A single tyrosine stood out on the target surface, an aromatic residue on a helix otherwise rich in arginine and lysine. The target was a DUF536 domain-containing protein from Enterococcus mundtii, and the binder was a 70-residue minibinder built mainly from two helices. Everything below, structures and outcomes alike, was computed by a structural model and never measured; the effects are plausible but unverified.

Target sequence: MEKPKKNIEVTRFLNTAIRDGVLNPQAIGQESLSRLRLHILIKEQSLTINLKAPNLSDNVFQRISRQLDVVKKFSQQTASITAENIQLSAKQIDQKIERLTEKDRELNEQIREIKSEVKKLSSRTANPDEYNKATTKLNNANKELSNNRNNIYSHRAMKLVLKEQERQQTKSVRRESVDQSPRRQSVSQVTSEPRQSVAQKLSTPIFST
Starting binder sequence: DDDDDDDDEAKFAAFIRELLELQAKVDRFMQDYLSGIDDPAKQDQAYDDFQRGVDKEQNDILDKYADLFD

Here is the predicted structure of the unmutated complex.
């Protein structure tokens, strides 16, 4: 399929829309929304931290505030599509992924059955109402499968964010020791300070901000 | 091979790490560099210049991991 460019284009559009204060979920396809949830989550947390920076000019403060409002509005508008943005432990995320994976198997079985039904009805062309009903059922099942797979991606992303927070927290502890010890030479210095904030951000309700 | 899910998880982990590293770079710019600019016009310009670079880097990350969004 040719859809990878669509997702990239949506993400590029989102960056511009956040900066310009014009973000419309209607311009983004439903199948793309769950992939963008991680981006929105990270952006919301970063903008919240950025507003607390000292000595911001009024212009910079207002621009960041407007971007944060846009991101929060987008999160509210997409919540009904993926209403499972809750604060979970890593174990709870694993359990959710397991349930979603089992649902994926069940949906695939249902889709196979509906496809067989559609095939039987197209062999009996005298009943177009039943054919239309069956194809609608197939389309709805395919949408449900796509949404379920997007939920799996979202939860995998949340798990990876939690893993990275734990890693950065360990690094932060080592960095405090290392500042009196052998020098660190890696580029990871760029990421070491805000990781404590990210850990706290992920433990707060994402939609409450 | 038979652990395609593990390959996807590793690629997801790398993607997440790069996004979080980029956001940490933004956070440090705001906290450490931008806050030190007292002239509001210079601060506004520095913010604009930095944000253009962030957008480019973010798009580069998304391009690098584009197959995750099939």

That tyrosine, Y153 of the target, lay against binder F12 in the starting model. Nearby, binder I16 packed on target L38, L160 and V161, and binder R17 paired with target E164. Further along helix 1, binder Q23 and D27 both hydrogen-bonded to target S46. On helix 2, binder Q43 and D44 met the target loop and helix around S57 and N59, Y47 packed on V60, R63 and I64, and D48 formed a salt bridge with R63. Each trial below was built on the incumbent, the best design so far.

Trial 1 paired I to W at position 37 with L to F at position 68. The double variant's predicted binding to the target underperformed the incumbent, which stood. Binder I37, in the loop between the helices, had only grazed target N55; W37 packed on target R195 instead. Binder L68, near the end of helix 2, lost a slight contact with target R35. The pose shifted, perhaps because the much larger W did not fit the old arrangement, though the pair left the cause unresolved.

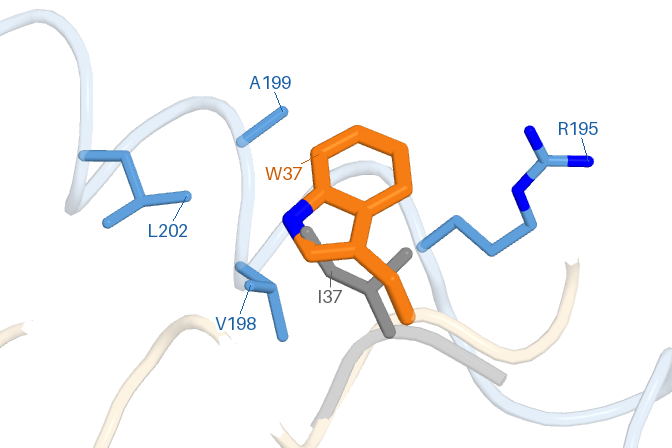
The close-up shows I to W at position 37, with the old side chain gray, the new one orange and target residues R195, V198, A199 and L202 blue; the old binder is laid onto the new pose. Throughout, dashed lines are the polar contacts of just the one model drawn; the text goes by what most predictions agree on, which may be fewer bonds.

Trial 2 made a single edit, D to Y at position 5. With it, predicted binding to the target was about unchanged, and the incumbent was kept. Binder D5, near the start of helix 1, had no steady target partner, and Y5 made only a light contact with target R156 as the pose shifted. So slight a contact was probably too little to matter.

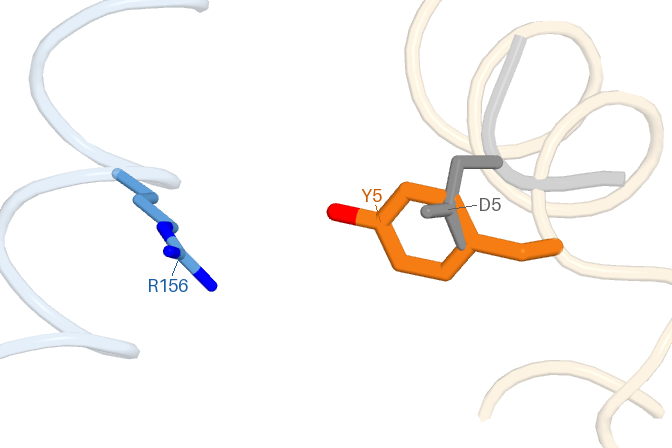
The close-up shows D to Y at position 5 beside target R156.

Trial 3 tested E to R at position 9. Predicted standing of this substitution against the incumbent: far worse, so it was not carried forward. Binder E9, on helix 1, had touched target L160 lightly. The model could not place the R9 variant reliably, so no new contact could be read. A likely reason was charge: the edit put a positive side chain near a target helix bearing R156, K159 and K163.

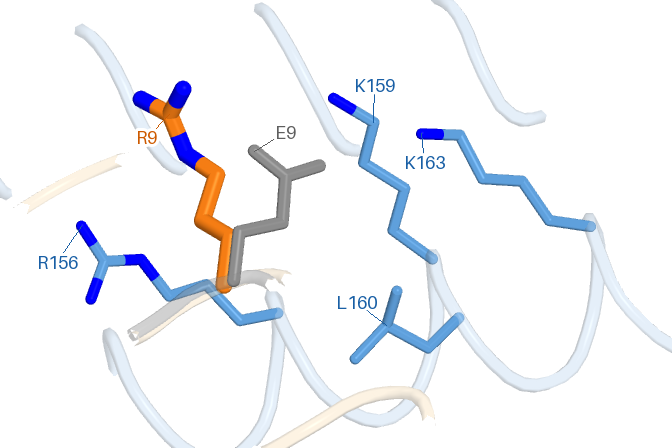
The close-up shows E to R at position 9 near target R156, K159, L160 and K163, with the variant laid onto the earlier pose.

Trial 4 combined A to S at position 13 with S to L at position 35. This variant's binding to the target was predicted to fall far below the incumbent's, and the incumbent stood. Binder A13 had packed on target L160; binder S35, at the end of helix 1, had packed on target P54 while its backbone hydrogen-bonded to N55. The variant had no dependable placement, so its contacts could not explain the loss, nor could the two edits be separated.

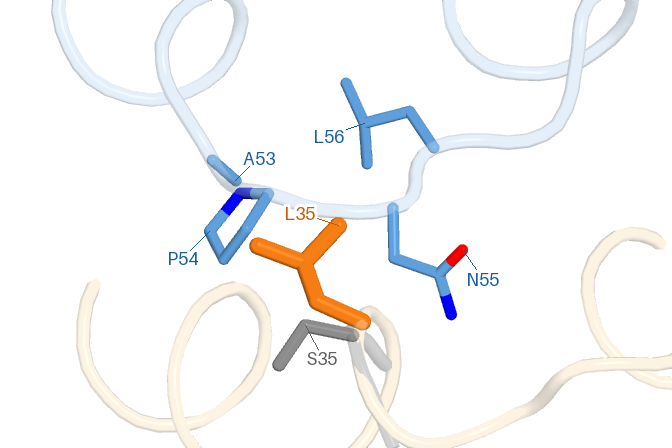
The close-up shows S to L at position 35 near target A53, P54, N55 and L56, with the variant laid onto the earlier pose.

Trial 5 took L to F at position 68 alone. Predicted binding to the target was roughly untouched by it, and the incumbent remained. Binder F68 lost the faint contact with target R35, the pose shifted, and binder A13 and L20 dropped their packing on target L160 and E164. None of this moved the prediction appreciably. The result suggested that the loss in trial 1 owed more to W37, or to the two edits together, than to F68 alone.

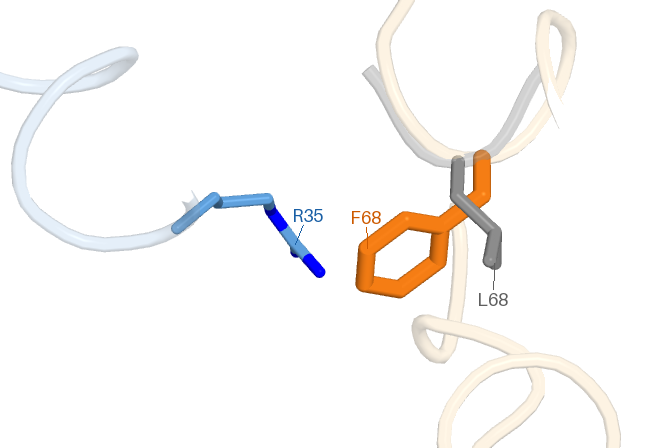
The close-up shows L to F at position 68 near target R35, with the old binder laid onto the new pose.

Trial 6 joined Q to L at position 43 with N to D at position 59, both on helix 2. Predicted standing of the pair against the incumbent: worse, and neither edit was kept. The side chain of binder Q43 had hydrogen-bonded to S57 and to the backbone of N55 and S57 in the target; L43 packed on N59 and V60 instead. Binder N59 had packed on target R12, whereas D59 packed on N7 and hydrogen-bonded to T11. The lost polar contacts at position 43 may have contributed, since leucine's side chain cannot form hydrogen bonds, but the whole pose also changed.

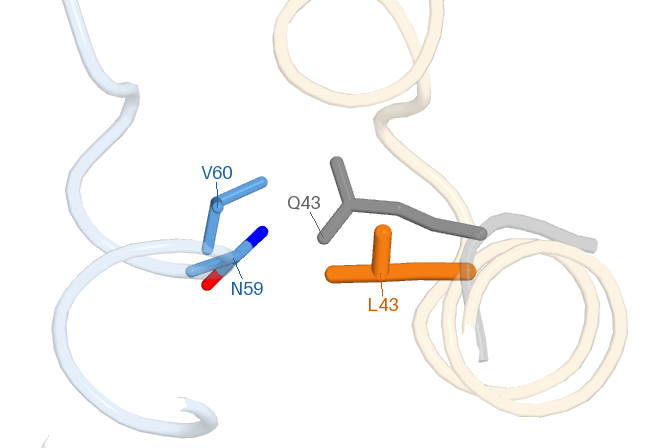
The close-up shows Q to L at position 43 near target N59 and V60, with the old binder laid onto the new pose.

Trial 7 changed P to D at position 40, at the start of helix 2. The variant's binding to the target was predicted to underperform the incumbent, which was retained. Binder P40 had made a marginal contact with target S57, and D40 packed on that same residue more firmly. The local contact therefore did not explain the loss; the pose shifted as well.

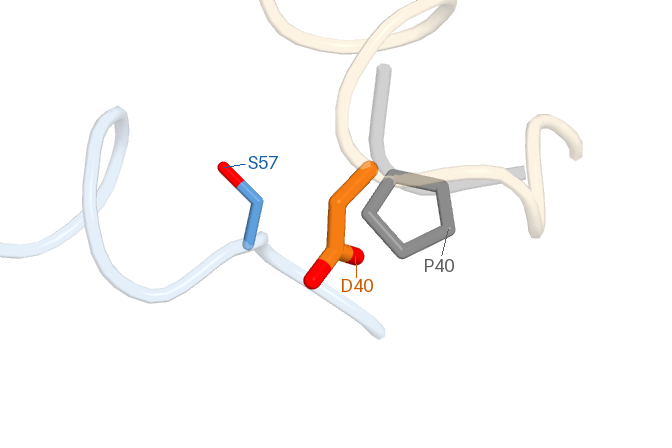
The close-up shows P to D at position 40 against target S57, with the old binder laid onto the new pose.

Trial 8 returned to position 35 with S to V alone. This edit was predicted to compromise binding to the target, and the incumbent stayed. Binder V35 kept its packing on target P54 and its backbone hydrogen bond to N55, and added A53. Elsewhere, binder A13 lost L160 and Q31 lost A53. The contacts at position 35 itself gave no clear reason for the decline.

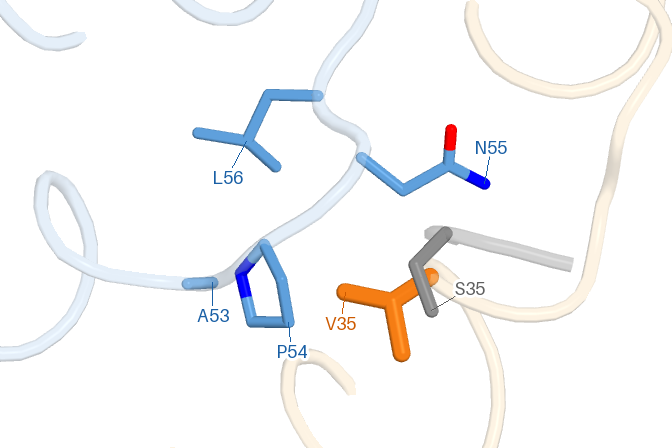
The close-up shows S to V at position 35 near target A53, P54, N55 and L56.

Trial 9 lengthened an acid on helix 1, D to E at position 27. Predicted standing against the incumbent: worse, so D27 was retained. Binder D27 had hydrogen-bonded to target S46 and packed on I49; E27 kept only the packing. The pose shifted, giving binder N59, L62 and F69 new contacts with target T11, H39 and L38, while the salt bridge between binder D63 and target R12 disappeared. The longer side chain probably suited S46 less well in this pose.

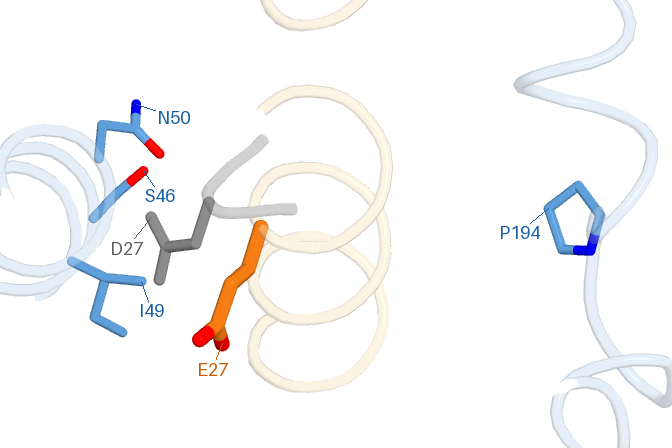
The close-up shows D to E at position 27 near target S46, I49, N50 and P194.

Trial 10 replaced Y with T at position 47, on helix 2. Its binding to the target was predicted to underperform the incumbent's, and the edit was dropped. Binder Y47 had packed on target V60, R63 and I64; T47 kept only V60. Binder Q51 and D55 gained hydrogen bonds to target Q67 and N15, but contacts from A13, I16 and L20 were lost. The smaller, non-aromatic side chain probably covered too little of the target.

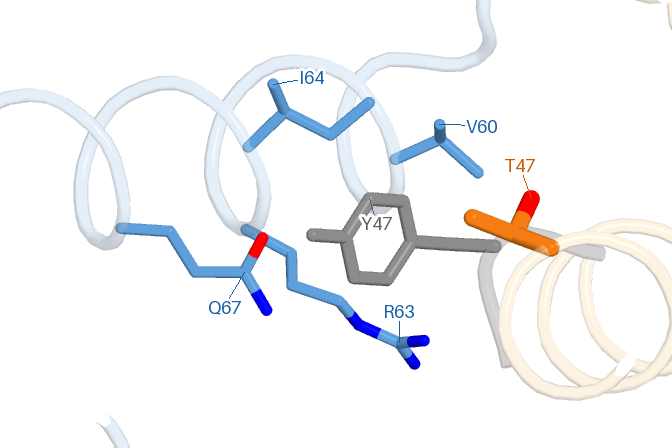
The close-up shows Y to T at position 47 near target V60, R63, I64 and Q67.

Trial 11 combined Q to F at position 23, on helix 1, with N to D at position 59. With both in place, binding to the target was predicted to be far stronger, and the double variant became the new incumbent. Binder Q23 had hydrogen-bonded to target S46 and packed on S46 and I42. F23 gave up S46 and packed on I42, Q45 and I49, a swap that plausibly favored a large nonpolar ring. Position 59 exchanged target R12 for N7 and T11, as in trial 6. Binder E9 and D44 also gained salt bridges with target R156 and R63. The predicted gain belonged to the pair, as F23 was not tested alone and D59 had appeared only beside L43.

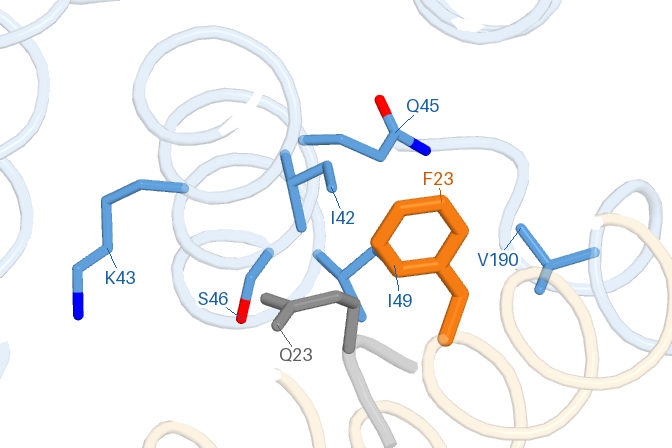
The close-up shows Q to F at position 23 near target I42, K43, Q45, S46, I49 and V190.

Trial 12 made L to R at position 34 and Y to E at position 47 on this new incumbent. Predicted standing of the pair: far worse, and the incumbent was unchanged. Binder L34 had lightly touched target L56 and V60. Y47 now hydrogen-bonded to target N50 and Q67 and packed on V60 and I64. The variant could not be placed with confidence. Introducing two charges beside nonpolar target residues was a likely problem, though their shares could not be divided.

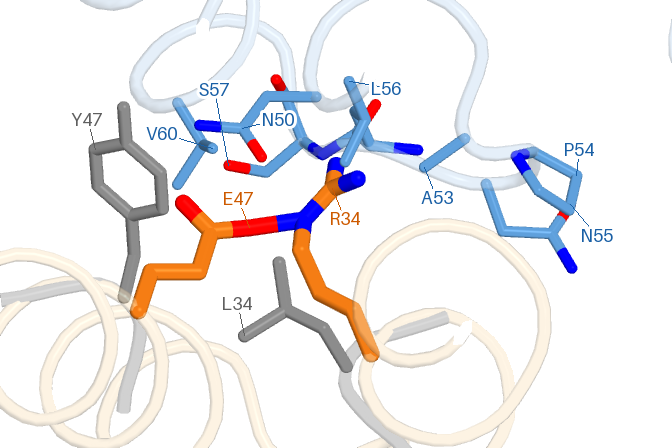
The close-up shows L to R at position 34 and Y to E at position 47 near target N50, A53, P54, N55, L56, S57 and V60, with the variant laid onto the earlier pose.

Trial 13 exchanged D for Q at position 48, on helix 2. The variant's predicted binding to the target roughly paralleled the incumbent's, so D48 stayed. Binder D48 had formed a salt bridge with target R63; Q48 packed on that residue without the charge pairing, while binder Y47 gained packing on N50. Binder D44 also paired with R63 in the incumbent, which may have softened the loss.

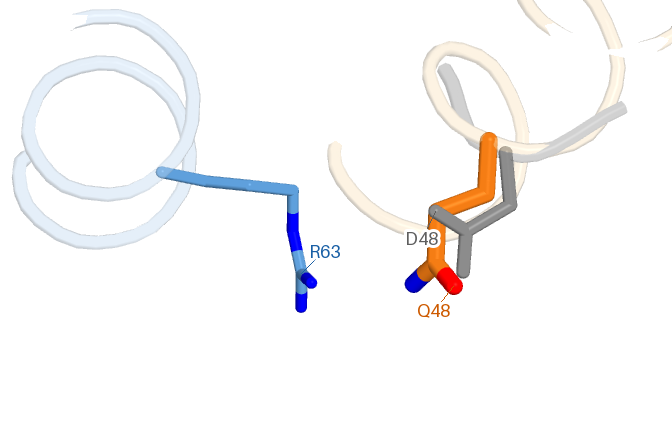
The close-up shows D to Q at position 48 beside target R63.

Trial 14 changed A to V at position 66, late in helix 2. The model predicted stronger binding to the target with this edit, and it was carried forward as the new incumbent. Binder A66 had no steady target contact; V66 lightly touched N7 and R35, and binder Q51 gained a hydrogen bond to target Q67. The added nonpolar bulk may have helped, although these contacts were modest.

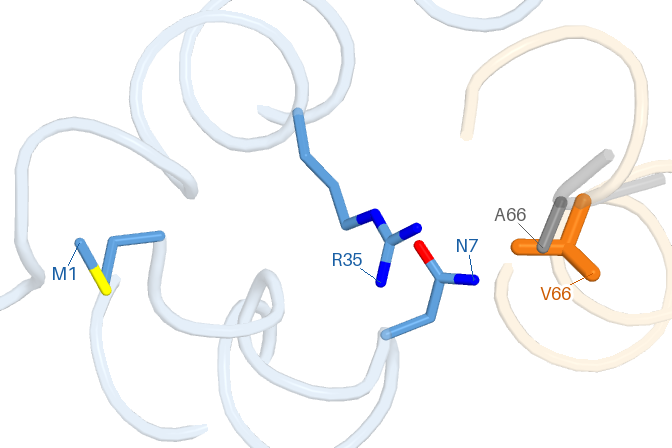
The close-up shows A to V at position 66 near target M1, N7 and R35.

Trial 15 put E in place of F at position 50, on helix 2. Predicted standing against the incumbent: far worse, and F50 was kept. Binder F50 had packed on target F207, one aromatic residue against another; E50 held no steady contact, and the pose became a different one. A charged side chain was probably a poor replacement beside F207.

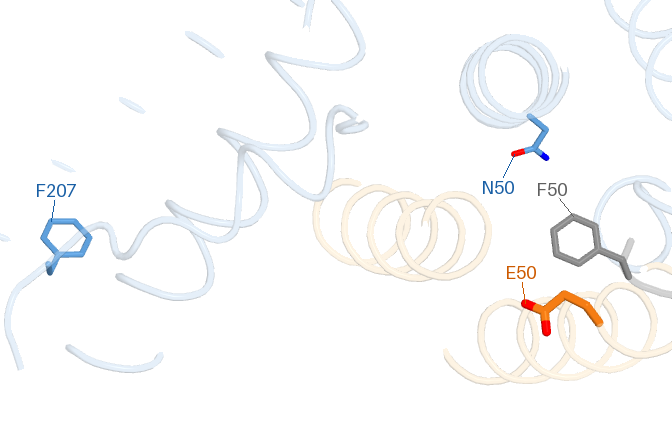
The close-up shows F to E at position 50 near target N50 and F207.

Trial 16 joined F to L at position 15 with D to Q at position 59. The pair's binding to the target was predicted to fall far short of the incumbent, which stood. Binder F15, on helix 1, lost a light contact with target A157. D59 had packed on target N7 and hydrogen-bonded to T11; Q59 packed on I8 instead. Hydrogen bonds from binder E9 to Y153 and from Q51 to Q67 also vanished. The lost polar contacts may have mattered, but the two edits were not separated.

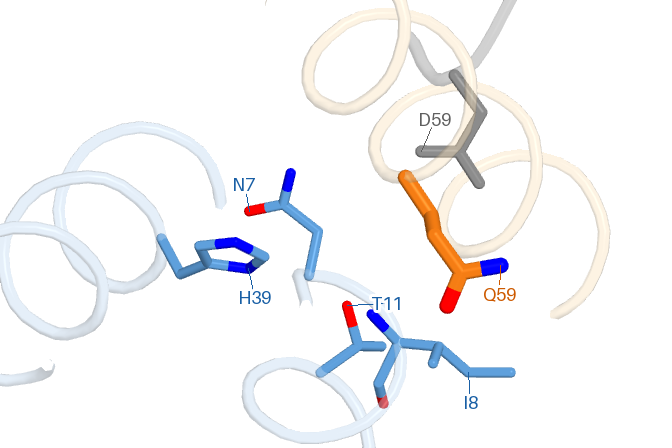
The close-up shows D to Q at position 59 near target N7, I8, T11 and H39.

Trial 17 revisited D to E at position 27, now on the improved design. Predicted binding to the target stayed about the same, and D27 was kept. Binder D27 had packed on target I49 and formed a salt bridge with R175; E27 kept I49 and paired with K171. Either acid found a basic partner, which may be why the longer side chain was tolerated here but not in trial 9.

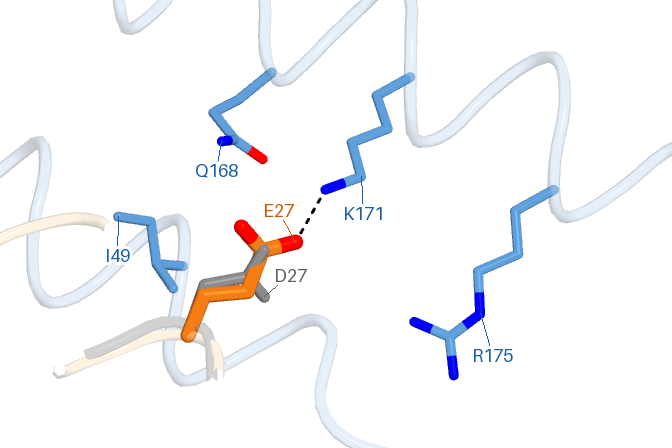
The close-up shows D to E at position 27 near target I49, Q168, K171 and R175.

The overall best was therefore the incumbent from trial 14, which carried F23, D59 and V66 and was predicted to bind far better than the starting design.

Final binder sequence: DDDDDDDDEAKFAAFIRELLELFAKVDRFMQDYLSGIDDPAKQDQAYDDFQRGVDKEQDDILDKYVDLFD

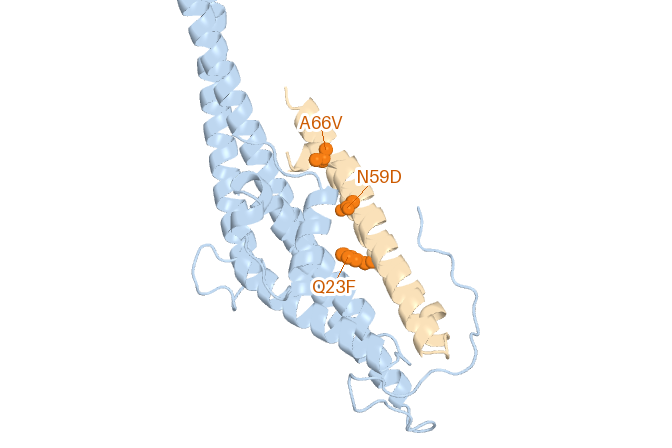
The whole final complex is shown with the target pale blue, the binder pale orange and the side chains that differ from the start as orange spheres.

Taken together, the predictions favored a binder that matched the mixed character of this target. Along helix 1, position 23 appeared to suit a large aromatic against I42, Q45 and I49, although F23 was only tested together with D59. Position 9 favored an acid near R156, and a positive charge there was strongly disfavored. Position 27 favored an acid, with D safer than E, since E lost ground in one pose and was neutral in another.

On helix 2, position 47 favored Y, whose ring covered V60 and I64; T was worse, and E failed in company with another edit. Position 50 favored an aromatic against F207 and strongly disfavored an acid. Position 66 was predicted to gain from the small step up to V. Position 59 seemed to suit D near N7 and T11, but with doubt, because every edit there came with another. Q43 likewise looked useful for its hydrogen bonds to the target loop, though its replacement was never tested alone. D48 could become Q at little predicted cost.

The predictions also advised against enlarging S35 with nonpolar side chains, as V was worse alone and L far worse beside S13, and against replacing P40 with D. Positions 5 and 68 tolerated the single aromatic edits tried, with little to gain from either.